# Side-chain swaps in a minibinder for an anti-sigma factor antagonist

The binder covers a mostly helical surface on an anti-sigma factor antagonist from Planctomycetota, where leucine, isoleucine and methionine side chains lie among polar and charged ones. All structures and binding effects described here are computed, and none is measured.

Target sequence: MPLSLLNIRRHDGYTRVEFVEKNILDEGNLHQIEQEIRTAIETEASPRVLICFKNVEHMSSAALGTLLALKDSIEKKSGELRLSNIDRRIYEMFVITKLNRLFSIHDSVEQAASSFTKK

Starting binder, 78 residues: MSKKEKLKKKWLKEAKKLAKKLKKQYKNKEPELSEEIIKKAAERLALLRIDFDEDYPFPDDEEVLNAARVMKIVEKLE

At the start, the binder's helix 2 lies against target E92, V95 and I96, while helix 3 reaches target S61, L64, L68, T97 and L99. Each variant is made from the template, the best design so far, and compared with it. Swap positions always belong to the binder.

1. Is N to D at position 66 expected to increase affinity for the target? Prediction: No; a decrease is expected. Binder N66, in helix 3, hydrogen-bonds to the backbone of target M59 and S61 and touches M93. The variant cannot be placed reliably on the target, perhaps because aspartate lacks the amide's hydrogen-bond donor.

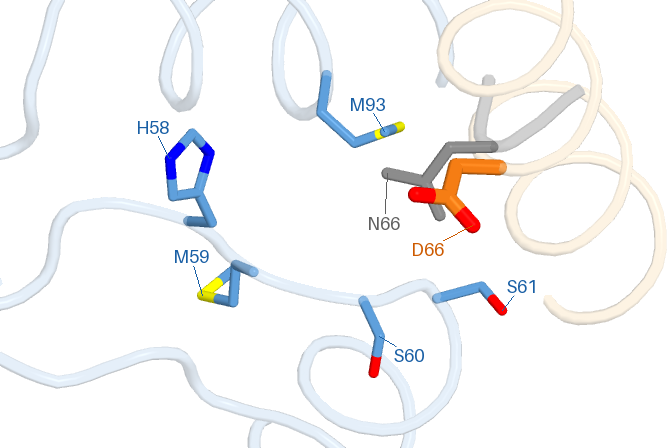
N to D at position 66, with the old side chain gray, the new one orange, and target residues including M59, S61 and M93 blue. Here and below, any dashes link polar atoms that lie close in one sampled model; the discussion ignores those that don't recur across predictions.

2. With R to Y at position 49, is the binder predicted to become less sticky? Prediction: No, it becomes stickier, and this variant is the new template. Binder R49, in helix 2, forms a salt bridge with target E92, whereas tyrosine finds no lasting partner. The binder shifts, giving up some contacts while its L48 meets target M93, its F52 meets target R89, and its E63 backbone hydrogen-bonds to target S61. The gain may come from this repositioning.

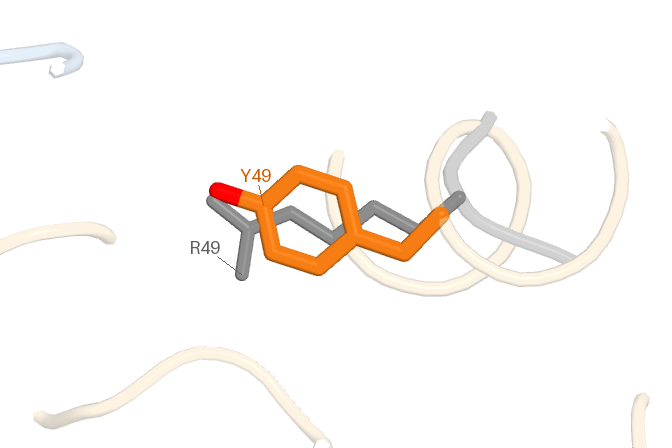
R to Y at position 49, with no target residue near enough to draw.

3. Is the variant with R to S at position 44 and V to Q at position 70 an improvement over the template? Prediction: No, it is a large step backward. Binder R44 hydrogen-bonds to the backbone of target I96, and binder V70 nestles against target L64, T97 and L99. No dependable bound arrangement emerges. Shortening the arginine, putting an amide among leucines, or both could be responsible.

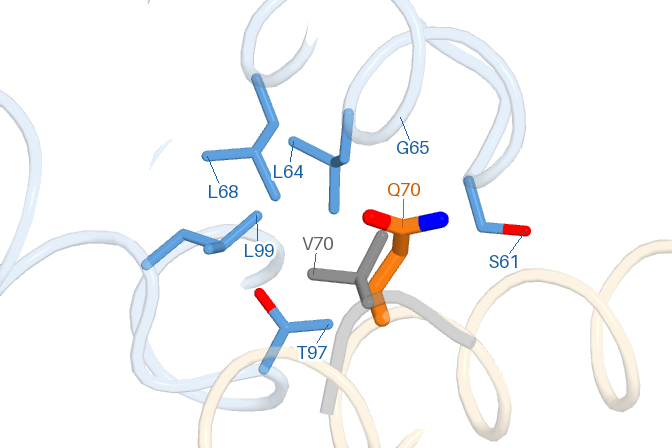
V to Q at position 70, with target L64, T97 and L99.

4. Is it correct to say that N to D at position 66 outperforms the current template? Prediction: No; it underperforms here too. Binder N66 now rests against target S61 and A62. Aspartate keeps those contacts but brings a negative charge near target E27, which probably repels it.

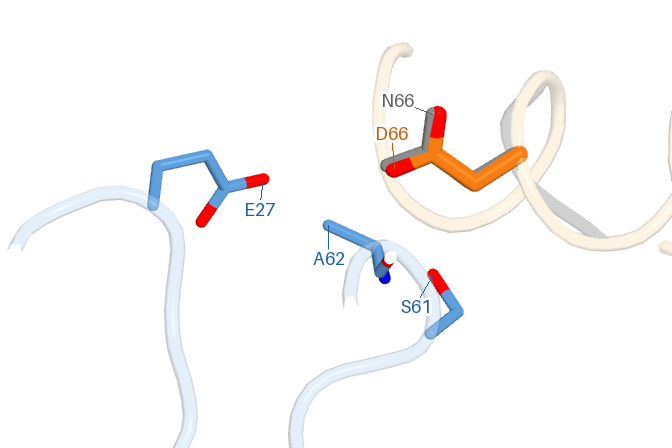
N to D at position 66, with target E27, S61 and A62.

5. Can V to A at position 74 be regarded as beneficial for modelled binding? Prediction: No, it is highly detrimental. Binder V74, in helix 3, presses against target K98 and L99. Alanine only grazes target T97, L99 and L102, and is probably too small to cover this largely nonpolar patch.

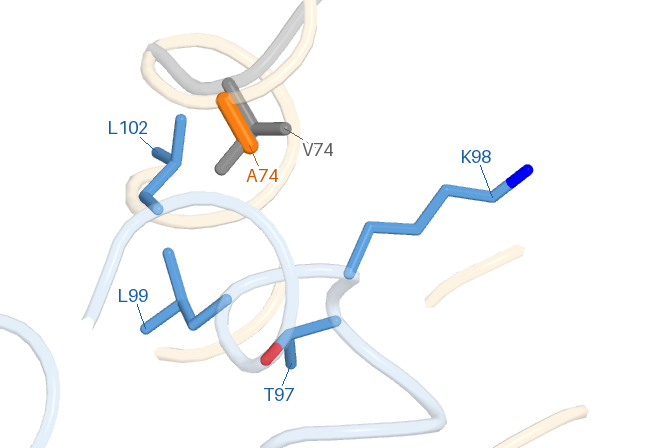
V to A at position 74, with target T97, K98, L99 and L102.

6. Are M to I at position 71 and I to R at position 73 together expected to increase affinity? Prediction: Yes, an increase is expected, and both helix 3 swaps enter the template. Position 71 touches target T97 before and after. At position 73, arginine preserves the contact with target L68 and adds a salt bridge to target D72. That bridge is a plausible cause, though this variant cannot separate the swaps.

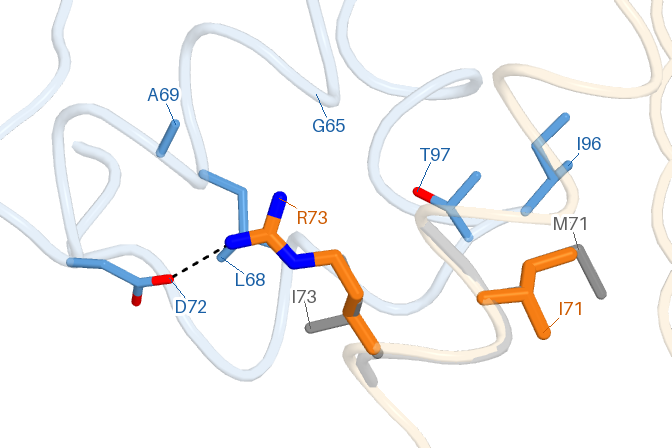
M to I at position 71 and I to R at position 73, with target L68, D72 and T97.

7. With N to Q at position 66, does the modelled binder become less sticky? Prediction: Yes, much less sticky. Both amides lie against target S61 and A62, so the contacts do not explain the drop. Glutamine's extra methylene may be hard to accommodate.

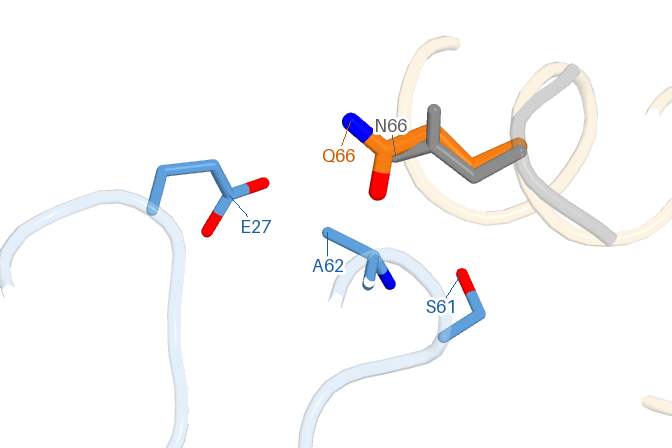
N to Q at position 66, with target E27, S61 and A62.

8. Is R to L at position 73 an improvement over the template? Prediction: No, it is a step backward. Leucine still meets target L68 but cannot form the salt bridge with target D72. This suggests that arginine's charged tip contributes something beyond the packing of its hydrocarbon stem.

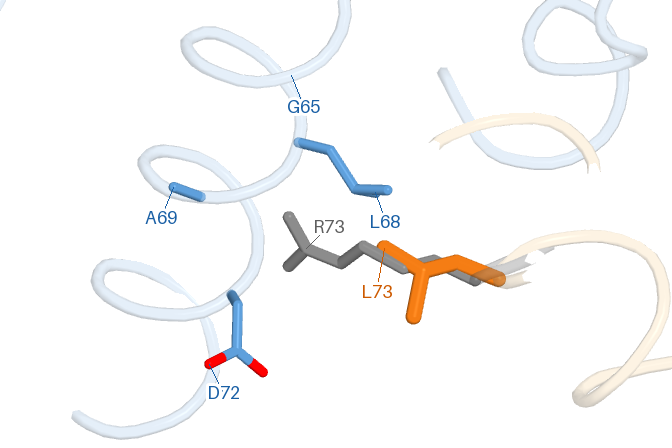
R to L at position 73, with target L68 and D72.

9. Is it correct to say that L to I at position 48, combined with N to Y at position 66, outperforms the template? Prediction: No; it underperforms badly. Binder L48, in helix 2, sits against target E92 and M93, and binder N66 against target S61 and A62. The variant's placement is uncertain, so its contacts cannot be read, and the effect of altered branching cannot be separated from that of the added ring.

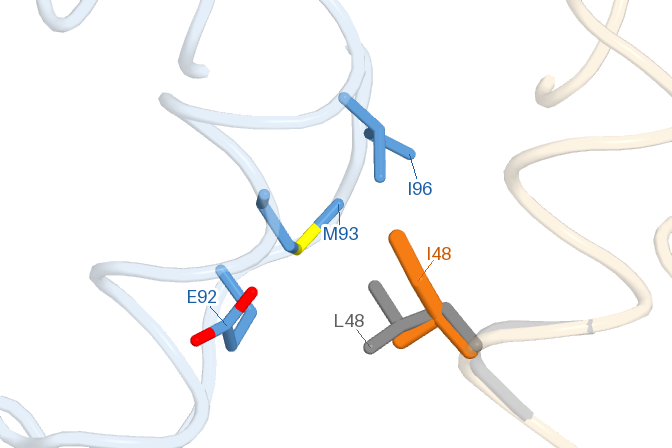
L to I at position 48, with target E92, M93 and I96.

10. Can V to T at position 70, with R to M at position 73, be regarded as beneficial? Prediction: No, the pair is strongly detrimental. Threonine keeps valine's contacts with target L64, T97 and L99, but brings a hydroxyl into mostly nonpolar surroundings. Methionine stays against target L68 without the bridge to D72. Either change could contribute.

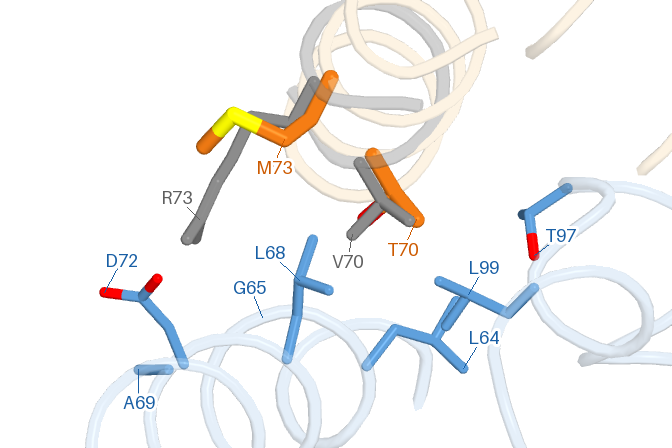
V to T at position 70 and R to M at position 73, with target L64, L68, D72, T97 and L99.

11. Is N to Y at position 66, on its own, expected to increase affinity? Prediction: No; a large decrease is expected. Asparagine fits against target S61 and A62, whereas tyrosine yields no trustworthy complex, possibly for lack of room. This swap could account for the loss in variant 9, leaving the effect of isoleucine at position 48 unknown.

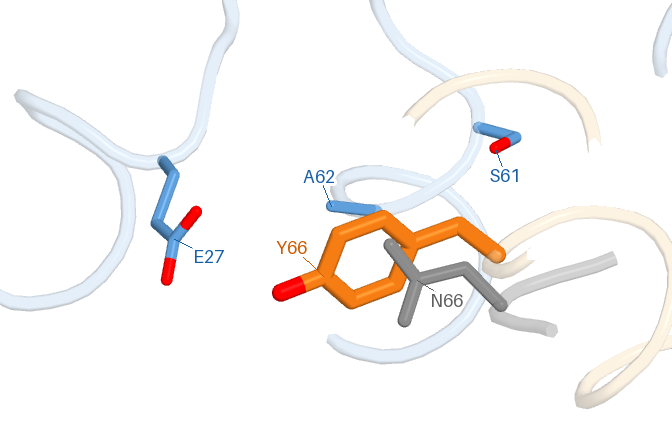
N to Y at position 66, with target E27, S61 and A62.

12. With V to Y at position 74, is the binder predicted to become less sticky? Prediction: Yes, far less sticky. Valine touches target L99 and L102 in this template. With tyrosine, the binder has no clear placement, suggesting that the site cannot take a large aromatic ring.

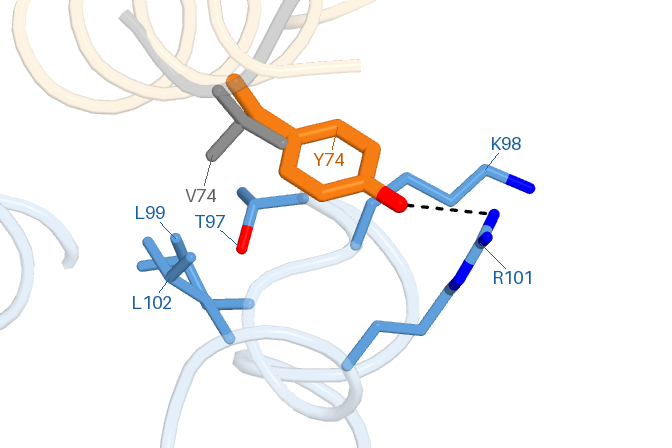
V to Y at position 74, with target K98, L99, R101 and L102.

13. Is F to L at position 52 an improvement over the template? Prediction: No, it is a major step backward. Both side chains reach from helix 2 to target R89, so no lost partner explains the result. An aromatic face can attract arginine's positive charge in a way leucine cannot, which may be the difference.

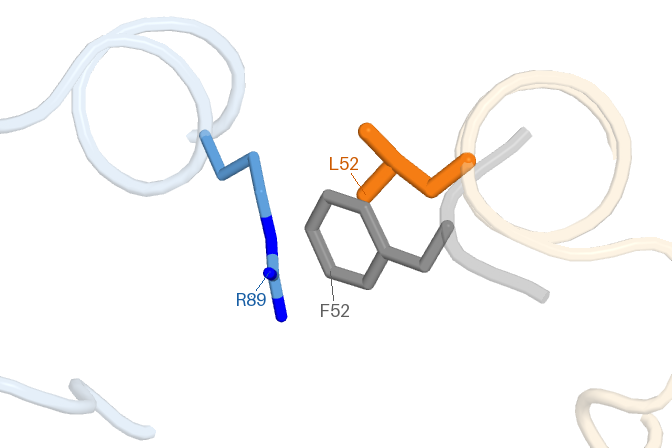
F to L at position 52, with target R89.

14. Is it correct to say that I to Y at position 71 outperforms the template? Prediction: No; it underperforms by a wide margin. Binder I71 leans on target T97, as methionine does in earlier templates. The tyrosine variant cannot be positioned with confidence, perhaps because a rigid ring fits less easily than either of those chains.

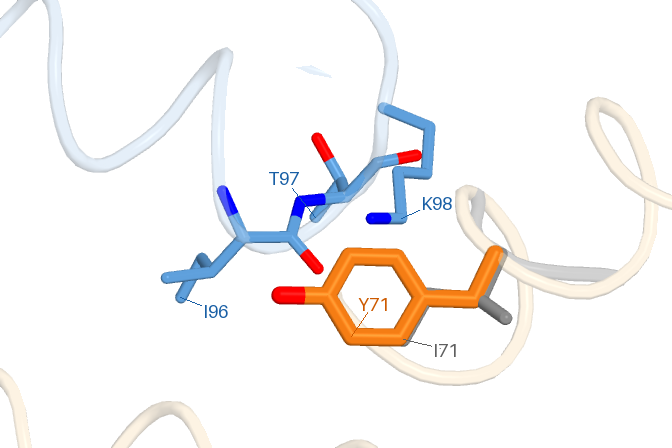
I to Y at position 71, with target I96, T97 and K98.

15. Can V to I at position 74 be regarded as beneficial for computed binding? Prediction: No, it is very detrimental. Isoleucine retains the contacts with target L99 and L102 and also reaches K98, so the contacts alone give no reason for the loss. Taken with alanine and tyrosine, it suggests a narrow size preference centred on valine.

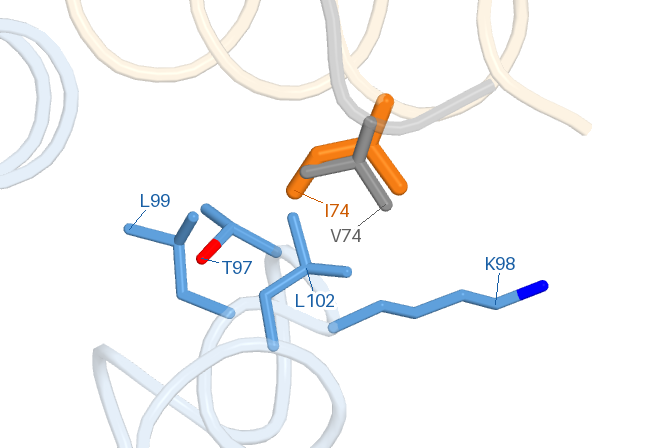
V to I at position 74, with target K98, L99 and L102.

16. Is A to L at position 67 expected to increase affinity? Prediction: Yes, an increase is expected, and the swap joins the template. Binder A67, in helix 3, only brushes target S61 and T97. Leucine settles against both and reaches target I96, probably filling spare space. Binder E63 also gains contact with target S60 and further hydrogen bonding to S61, while binder L45 leaves target I96.

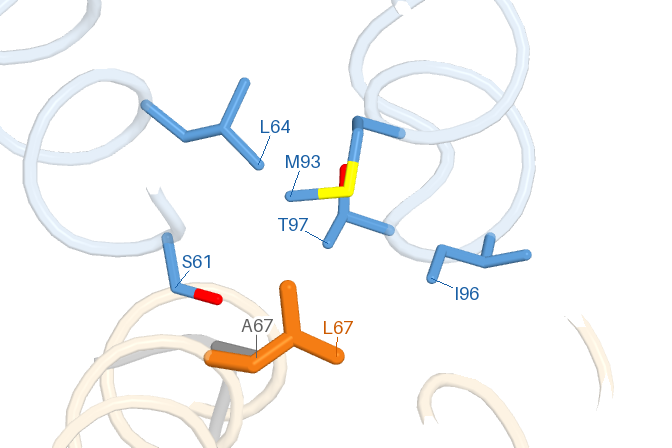
A to L at position 67, with target S61, I96 and T97.

17. With L to F at position 45, does the modelled binder become less sticky? Prediction: Yes, less sticky. Binder L45, in helix 2, touches target M93. Phenylalanine keeps that contact and adds target S61, but the hydrogen bond between the binder's F52 backbone and target R89 disappears. The larger ring may nudge the helix out of position.

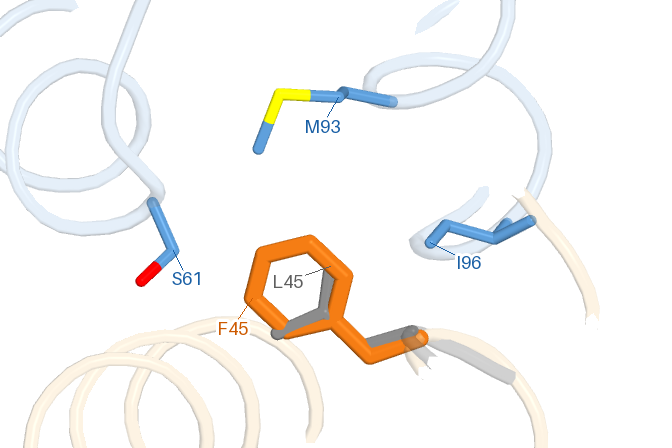
L to F at position 45, with target S61, M93 and I96.

The best design overall is variant 16, predicted to bind far better than the start and modelled with a confident interface. It carries R to Y at position 49, A to L at position 67, M to I at position 71 and I to R at position 73.

Final sequence: MSKKEKLKKKWLKEAKKLAKKLKKQYKNKEPELSEEIIKKAAERLALLYIDFDEDYPFPDDEEVLNLARVIKRVEKLE

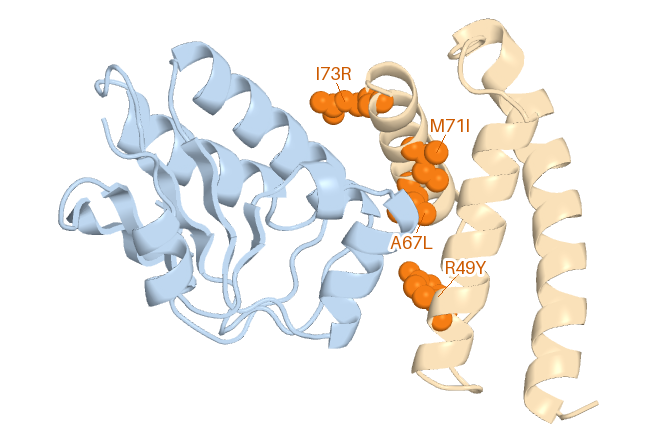
The final complex, with the target pale blue, the binder pale orange, and side chains that differ from the start as orange spheres.

Against this target, the predictions favor a closely fitted aliphatic face on binder helix 3: leucine at position 67, valine at 70 and 74, and isoleucine at 71, together covering target L64, I96, T97, L99 and L102. The evidence for valine at 70, and for isoleucine over methionine at 71, comes only from paired swaps. Beside this face, they favor arginine at 73, opposite target D72, and the small neutral asparagine at 66, which hydrogen-bonds to target E27 in the final model.

On helix 2, they favor phenylalanine at 52 against target R89, leucine at 45 against target M93, and tyrosine over arginine at 49, apparently an indirect effect. Binder R44, L48 and E63 also support the modelled interface, though none is tested alone. The changes to avoid are a negative charge or extra length at 66, a smaller or larger side chain at 74, leucine at 52 or 73, and aromatic bulk at 45, 66, 71 or 74.